Mutations in a minibinder against mitochondrial inner membrane protease subunit 2-like

The starting design is a 76-residue minibinder with two helices joined by a loop. Its first helix lies along a largely hydrophobic helix of the target, mitochondrial inner membrane protease subunit 2-like isoform X1 from Bilateria, and its loop runs beside the target's strands.

Target sequence: MNIVKSIERRCYVAFTNAMARSWKSFATAFASGFMFAMPVSVTFLDHIGYVAKVEGASMQPALNPRNNRDRDVIFLNRWSVRNYDIQRGDIVALDSPRDPGTRLVKRIIALEGDTVKTLHYKNRYVKVPQGHCWVEGDHHGQSMDSNLFGPVAVGLIHAKASHIIWPLHRLGKLEPLVPHKREPVGVSYERMTDEMLNDMGETYSRS

Starting binder sequence: SKEKEKREKKLFYFQGFFDMFIIFVFAKQINRDVDLPPGEKPSKGSVEETIAGLLIVLKKSHLILLYRIFKVLQEN

Computed backbone of the complex, before any changes:
């Protein structure tokens, strides 16, 4: 009887030691993946894209449609900007030309060569210079945009807002859209849509 | 069974990878606000809710992996 109990204890100890060694092997694999993710994450944030919370109301109703404490979280695509894949109607993140270090989210209304009828800028009509774009917030009365500081250098654009990722009921892709009354002079809504789908890359590469 | 153990170790590696990637991307970005009015503090809530949702998904993934490791250990 004592010999049988001794054998049972030794089997139990051997089993638990084997379990412990196997568990350490799996934990090591997990830790290795965890540590490798650091340089991959840094590279992803620098080249592919990042996540940001939209704090302002300047893009209502497209972003932060309610005047409450809920804030949209968006994915900002850096890859599109690096490949010059920017078109009229895109929502972009840019550095403020007036307040360096402040980051804004605005909609591109016009690209270089377009003429824009301004809302409350010093010039009634502005032809967008080469290497510049015209940006506006969807909430015109609550937006510090090109109507205040003029055309913006394309180099100030950091990323294109591609998706809303939070809250979940708003989860979705942000589509390019130029508000009907904000189209560049001489561009119809139907023609603008066709250009966005078919000719955006061609028009951009010519400039 | 040795091949199965090798596959399960790969699954653990990728789980560790994705856990850190998700945590790093969202934790790194918690103070990266856009369109913040001057002088105002970043709001809370939306980012915290996003992080909470991701942690729930990660918790479910960990339970599945723990089950797989127990099955592999039982076979050995």
């Amino acid at each position: 009887m004592n010999i049988v109990k001794s054998i049972e204890r030794r089997c139990y100890v051997a089993f638990t030691n084997a379990m412990a060694r196997s568990w350490k092997s799996f934990a090591t694999a997990f830790a290795s993946g965890f540590m490798f993710a650091m340089p991959v994450s840094v590279t992803f944030l620098d080249h592919i894209g990042y996540v940001a919370k939209v704090e302002g109301a300047s893009m209502q109703p497209a972003l932060n449609p309610r005047n409450n404490r809920d804030r949209d979280v968006i994915f900002l695509n850096r890859w599109s900007v690096r490949n010059y894949d920017i078109q009229r109607g895109d929502i972009v993140a840019l550095d403020s030309p007036r307040d360096p270090g402040t980051r804004l989210v605005k909609r591109i209304i016009a690209l270089e060569g377009d003429t824009v009828k301004t809302l409350h800028y010093k010039n009634r009509y502005v032809k967008v210079p080469q290497g510049h774009c015209w940006v506006e917030g969807d909430h015109h009365g609550q937006s510090m945009d090109s109507n205040l500081f003029g055309p913006v250098a394309v180099g100030l654009i950091h990323a294109k807002a591609s998706h809303i990722i939070w809250p979940l009921h708003r989860l979705g892709k942000l589509e390019p859209l130029v508000p009907h009354k904000r189209e560049p002079v001489g561009v119809s809504y139907e023609r603008m849509t066709d250009e966005m789908l078919n000719d955006m890359g061609e028009t951009y590469s010519r400039s | 069974s040795k091949e199965k153990e090798k596959r399960e170790k790969k699954l653990f590696y990728f789980q560790g990878f994705f856990d850190m990637f998700i945590i790093f991307v969202f934790a790194k970005q918690i103070n990266r606000d856009v369109d913040l009015p001057p002088g105002e503090k970043p709001s809370k809530g939306s980012v915290e809710e996003t992080i909470a949702g991701l942690l729930i998904v990660l918790k479910k993934s960990h339970l599945i992996l723990l089950y797989r490791i127990f099955k592999v250990l039982q076979e050995n």

Binder F12, Y13, F17, M20, F21 and F24 cover the target helix from F26 to L45. In the loop, binder V34 and D35 make backbone hydrogen bonds with the target, and D35 forms a salt bridge with target K106. All structures here are computer models, and the effects on binding are predicted from them rather than measured. Mutations always refer to the binder, and each mutant is built on the running best, initially the starting design.

The first mutation is V34L, at a loop valine that rests against target A52, V54 and V105. With V34L, the binder likely ranks alongside the running best, so valine stays. Leucine keeps the backbone hydrogen bonds and also reaches target A93 and R103, which suggests spare room but little reward for filling it.

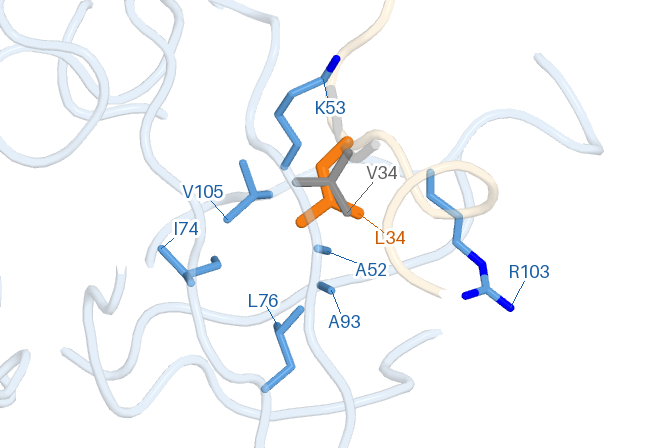
V34L, with the old side chain in gray, the new one in orange, and target residues including A52, A93, R103 and V105 in blue. Dashes in these pictures mark polar contacts in a single prediction; the text goes by what most predictions agree on, which may be fewer bonds.

D33H replaces a loop aspartate that pairs with target K53 but lies near the negative charge of target E55. With histidine in place, the binder is predicted to hold the target as before, and the mutation is set aside. Histidine hydrogen-bonds to target E55, so relief from repulsion may offset the lost salt bridge.

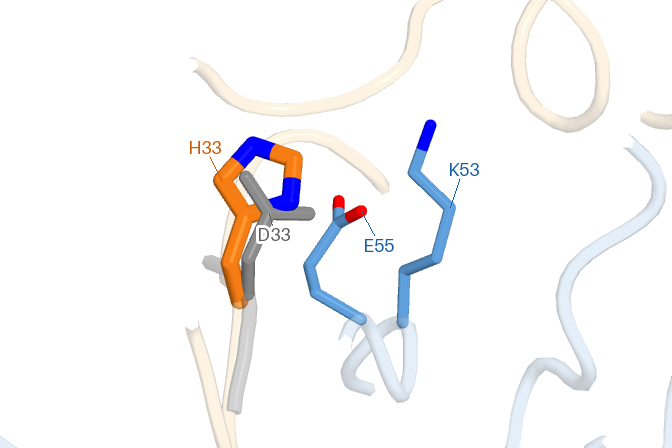
D33H beside target K53 and E55.

E8I changes a glutamate early in the first helix that leans on target F26. This mutant is predicted to bind much more strongly, and it becomes the running best. Isoleucine meets the same ring, and a nonpolar side chain presumably suits that aromatic surface better than a carboxylate. Other contacts shift too: binder D19 and I23 now reach target F34, while the second helix loses touch with target W23 and F26.

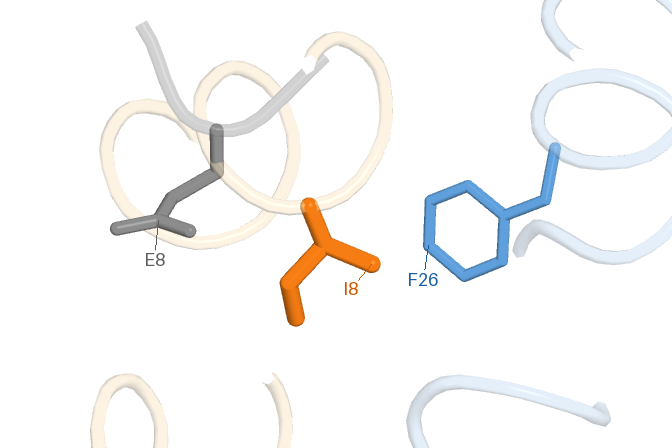
E8I against target F26.

K28V and P38T come together. The lysine contacts target L45 and Y50 and forms a salt bridge with D46, while the proline touches target D99. The predicted effect on binding is neutral, and neither is kept. Valine retains only target Y50, and threonine adds a hydrogen bond to target D99, so loss and gain may cancel.

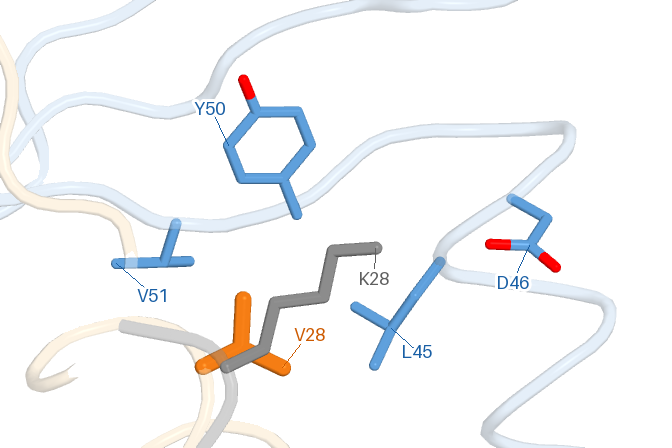
K28V among target L45, D46, Y50 and V51.

The next mutant combines D19Y, where aspartate lies against target F30 and F34, with S46E, where a second-helix serine hydrogen-bonds to target K53. With both, the binder likely ranks far below the running best. Tyrosine meets the same rings, while glutamate gives up the hydrogen bond and sits near target E55. Either crowding or charge repulsion could be responsible.

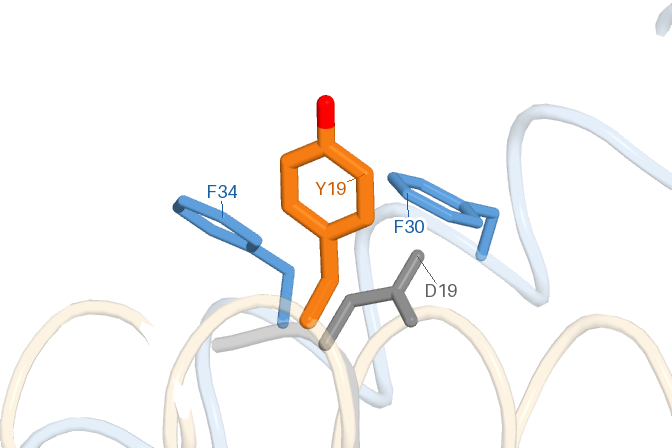
D19Y beside target F30 and F34.

D33S removes the loop aspartate's charge from beside target E55. Once serine is adopted, the binder is expected to hold the target more loosely. Serine hydrogen-bonds to target E55, as histidine did without penalty in the starting design. Binder Q29 and P38 lose contacts while others form, and these shifts do not clearly explain the result.

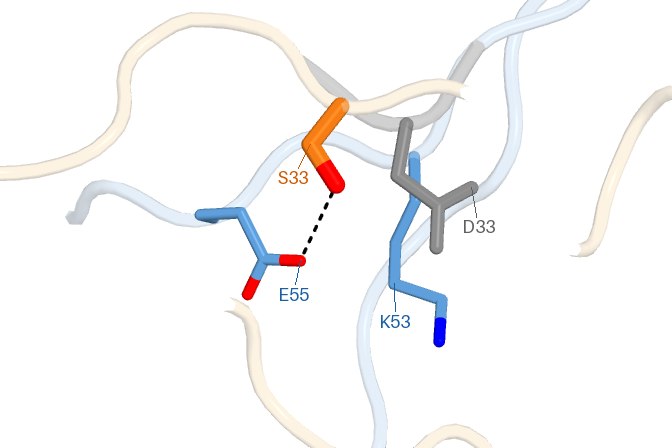
D33S beside target K53 and E55.

F17L alters a first-helix phenylalanine that spans target G33, F36, A37 and V40. This mutant is predicted to bind less strongly. Leucine keeps the other partners but falls short of target V40, suggesting that the full ring is needed to cover the hollow left by the small glycine and alanine.

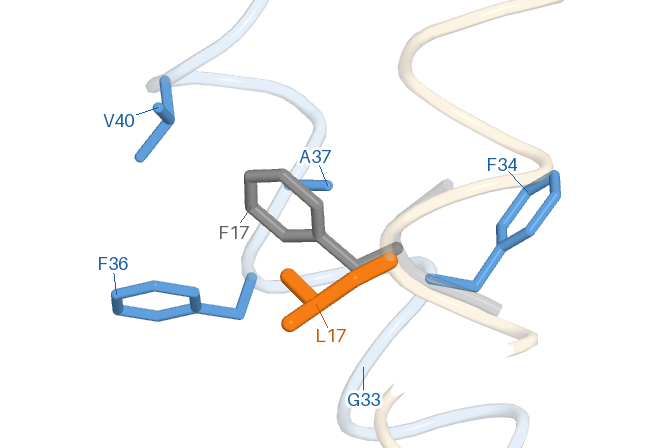
F17L facing target G33, F34, F36, A37 and V40.

Q15I is paired with V34H. The glutamine touches target F30, and the valine sits against target A52, V54 and V105. The computed effect on binding is unfavorable. Isoleucine only grazes target F30, and histidine exchanges target V54 for L76 and R103. A polar ring may suit this mostly nonpolar site poorly, though either mutation could carry the cost.

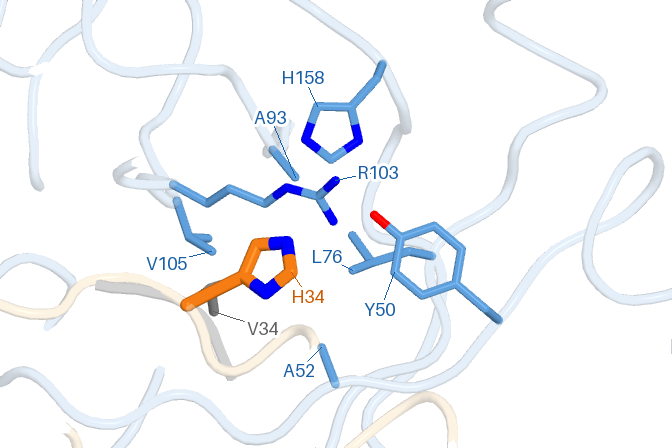
V34H among target residues including A52, L76, R103 and V105.

V25H replaces a valine late in the first helix that meets target V51. With V25H, the binder likely ranks below the running best. Histidine lies against target S41 and L45 instead, and the salt bridge from binder K28 to target D46 disappears. The larger side chain seems to unsettle the local fit.

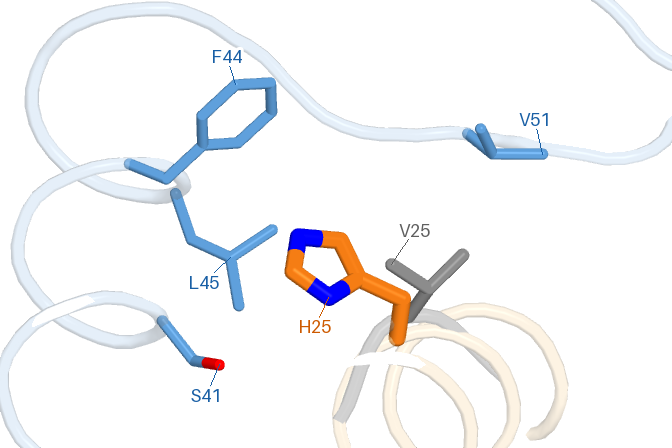
V25H near target S41, F44, L45 and V51.

F12I changes a phenylalanine lying against target F26 and F30. With isoleucine there, the binder is predicted to hold the target as before, so phenylalanine stays. Isoleucine touches both rings and target A29 as well, implying that hydrophobic bulk is enough here.

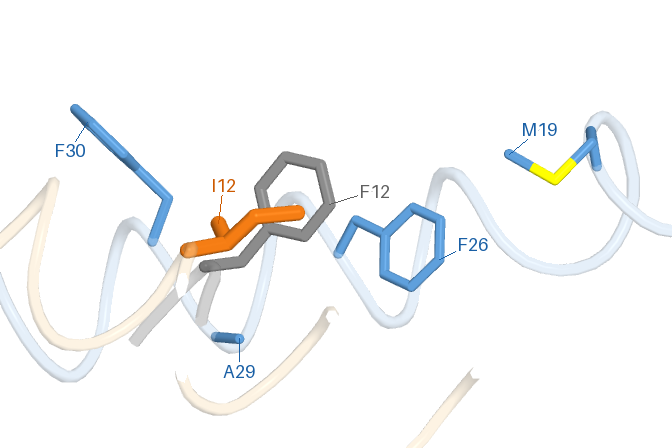
F12I with target M19, F26, A29 and F30.

I23H and V25F replace residues that contact target F34 and V51, respectively. The double mutant is expected to bind less strongly. Histidine finds no stable partner, while phenylalanine stays on target V51. Binder K28 again loses its salt bridge, consistent with a ring being awkward at position 25, although I23H may contribute.

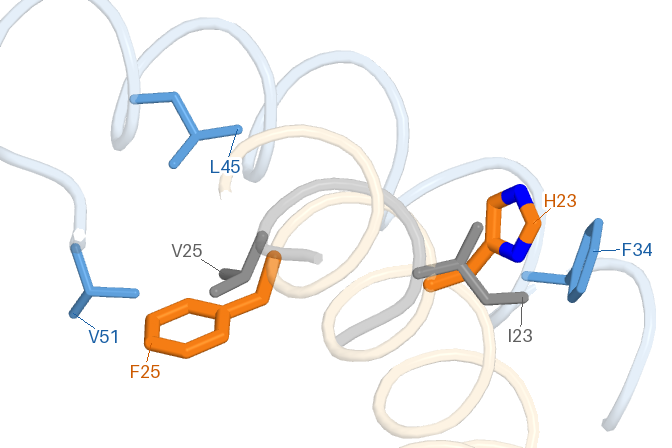
I23H and V25F with target F34, L45 and V51.

G16F comes with F70V. The glycine just brushes target F30, G33 and F34, and the second-helix phenylalanine touches target F15. The predicted effect on binding is strongly unfavorable. The binder cannot be placed reliably, so there are no new contacts to interpret. A ring may not fit where the helices approach so closely, but this pair cannot establish that.

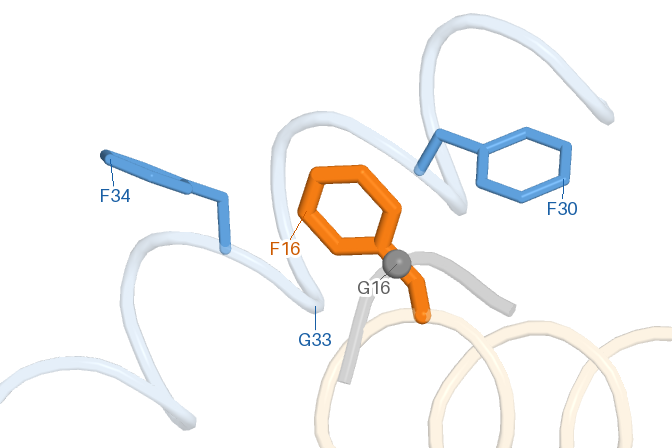
G16F opposite target F30, G33 and F34.

F24L and R32E are made together. The phenylalanine covers target S41 and V42, and the loop arginine lies against target Y50 and the similarly charged R103. With both mutations, the binder likely ranks above the running best, and it takes over that role. Leucine keeps only target S41, while glutamate retains target Y50 and forms a salt bridge with R103. Turning repulsion into attraction is a plausible cause, though neither mutation is tested alone.

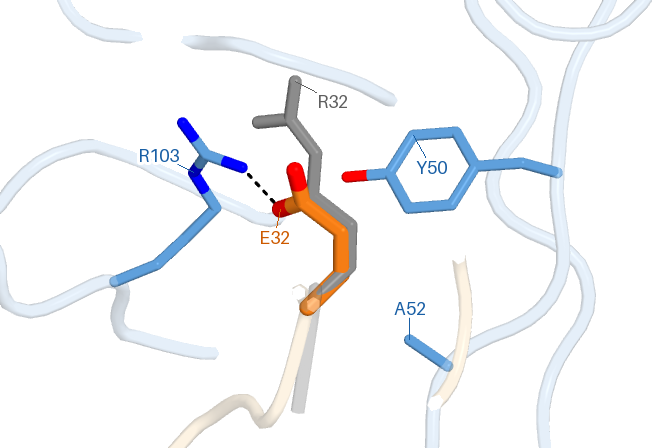
R32E beside target Y50, A52 and R103.

On that background, I23F enlarges the isoleucine touching target F34. Once phenylalanine is in place, the binder is expected to hold the target about as tightly, and isoleucine stays. The ring makes no lasting target contact, so this position appears to contribute little.

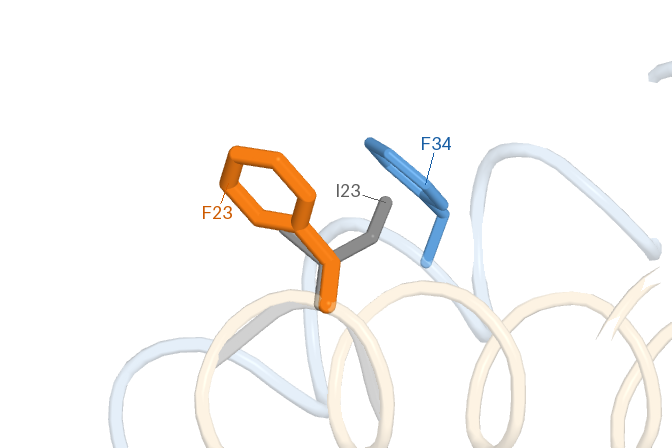
I23F near target F34.

K9E reverses the charge of a lysine that hydrogen-bonds to target S25 and rests on target F26. This mutant is predicted to bind about as strongly as the running best, and it is not kept. Glutamate preserves both interactions, suggesting that the sign of the charge matters little here.

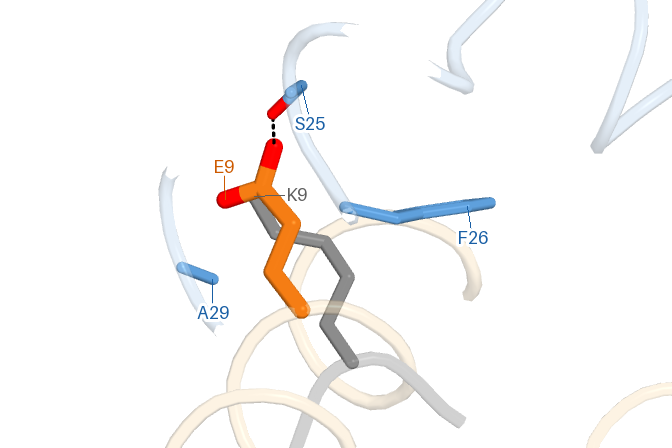
K9E with target S25, F26 and A29.

G16E changes only the glycine that skims target F30, G33 and F34. Its computed effect on binding is strongly unfavorable. Glutamate presses against target F30 and G33 and hydrogen-bonds to the backbone of F34, but binder I8 and K9 lose target F26, and binder E5 loses target S22. The added side chain probably levers the start of the helix away.

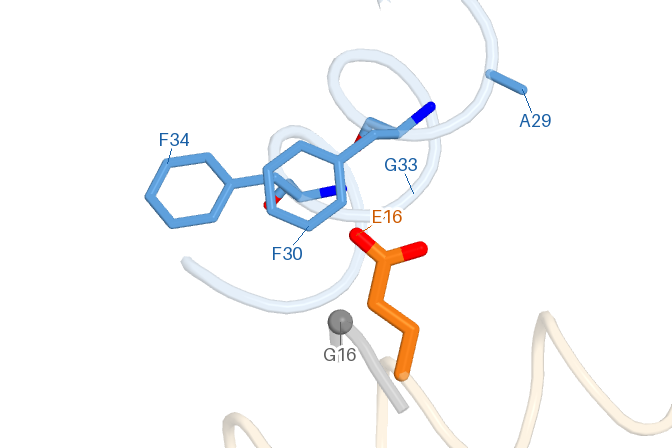
G16E opposite target A29, F30, G33 and F34.

I8W and D19Y replace the isoleucine on target F26 and the aspartate on target F30 and F34. With this pair, the binder likely ranks far below the running best. No trustworthy bound arrangement emerges. D19Y is common to two large predicted losses, which casts suspicion on it, but the tryptophan could also be too bulky.

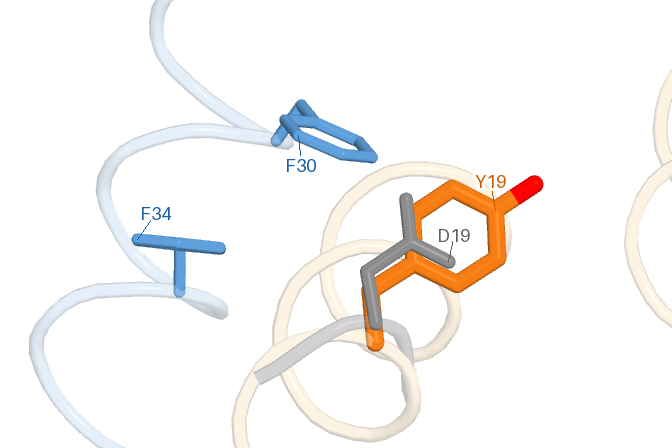
D19Y with target F30 and F34.

E32D and V34M alter the loop, where glutamate touches target Y50 and pairs with R103, and valine contacts target A52, V54, R103 and V105. With both adopted, the binder is predicted to hold the target as before, so neither is carried forward. Aspartate keeps the salt bridge, and methionine trades target V54 for Y50 and A93 with its backbone hydrogen bonds intact. Both sites seem to tolerate a change in length when the chemistry is preserved.

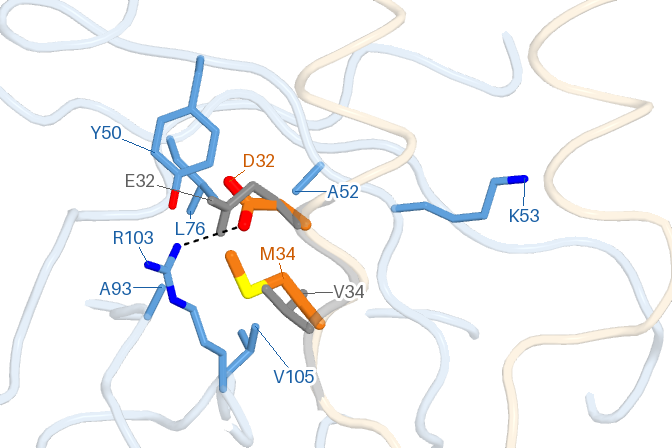
E32D and V34M among target residues including Y50, A52, A93, R103 and V105.

The best design overall carries E8I, F24L and R32E. It is predicted to bind far better than the start, and its interface is modelled with confidence.

Final binder sequence: SKEKEKRIKKLFYFQGFFDMFIILVFAKQINEDVDLPPGEKPSKGSVEETIAGLLIVLKKSHLILLYRIFKVLQEN

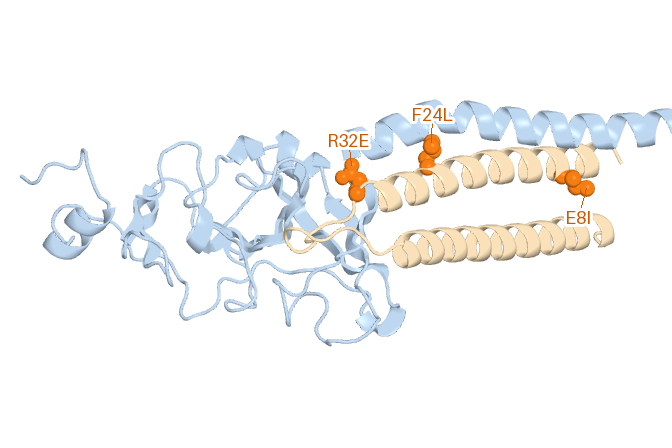
The whole final complex, with the target in pale blue, the binder in pale orange and the side chains that differ from the start as orange spheres.

Along the target helix, the predictions favor a close-fitting, largely hydrophobic binder face. That means isoleucine rather than glutamate at position 8 against target F26, phenylalanine or isoleucine at 12, and phenylalanine rather than leucine at 17. They favor glycine at 16, where the helices come close, and a compact valine at 25. Binder Y13, M20 and F21 also line this face but are not varied, while positions 9 and 23 appear more forgiving.

Beside the target's strands, the favored design keeps the backbone pairing of binder positions 34 and 35 and the salt bridge from binder D35 to target K106. Valine, leucine or methionine serves at 34, and an acidic residue at 32 appears to suit target R103. The predictions argue against added bulk at 16, histidine at 25 and serine at 33. With less certainty, because the evidence comes from double mutants, they also discourage tyrosine at 19, phenylalanine at 25, histidine at 34 and a negative charge at 46 beside target E55.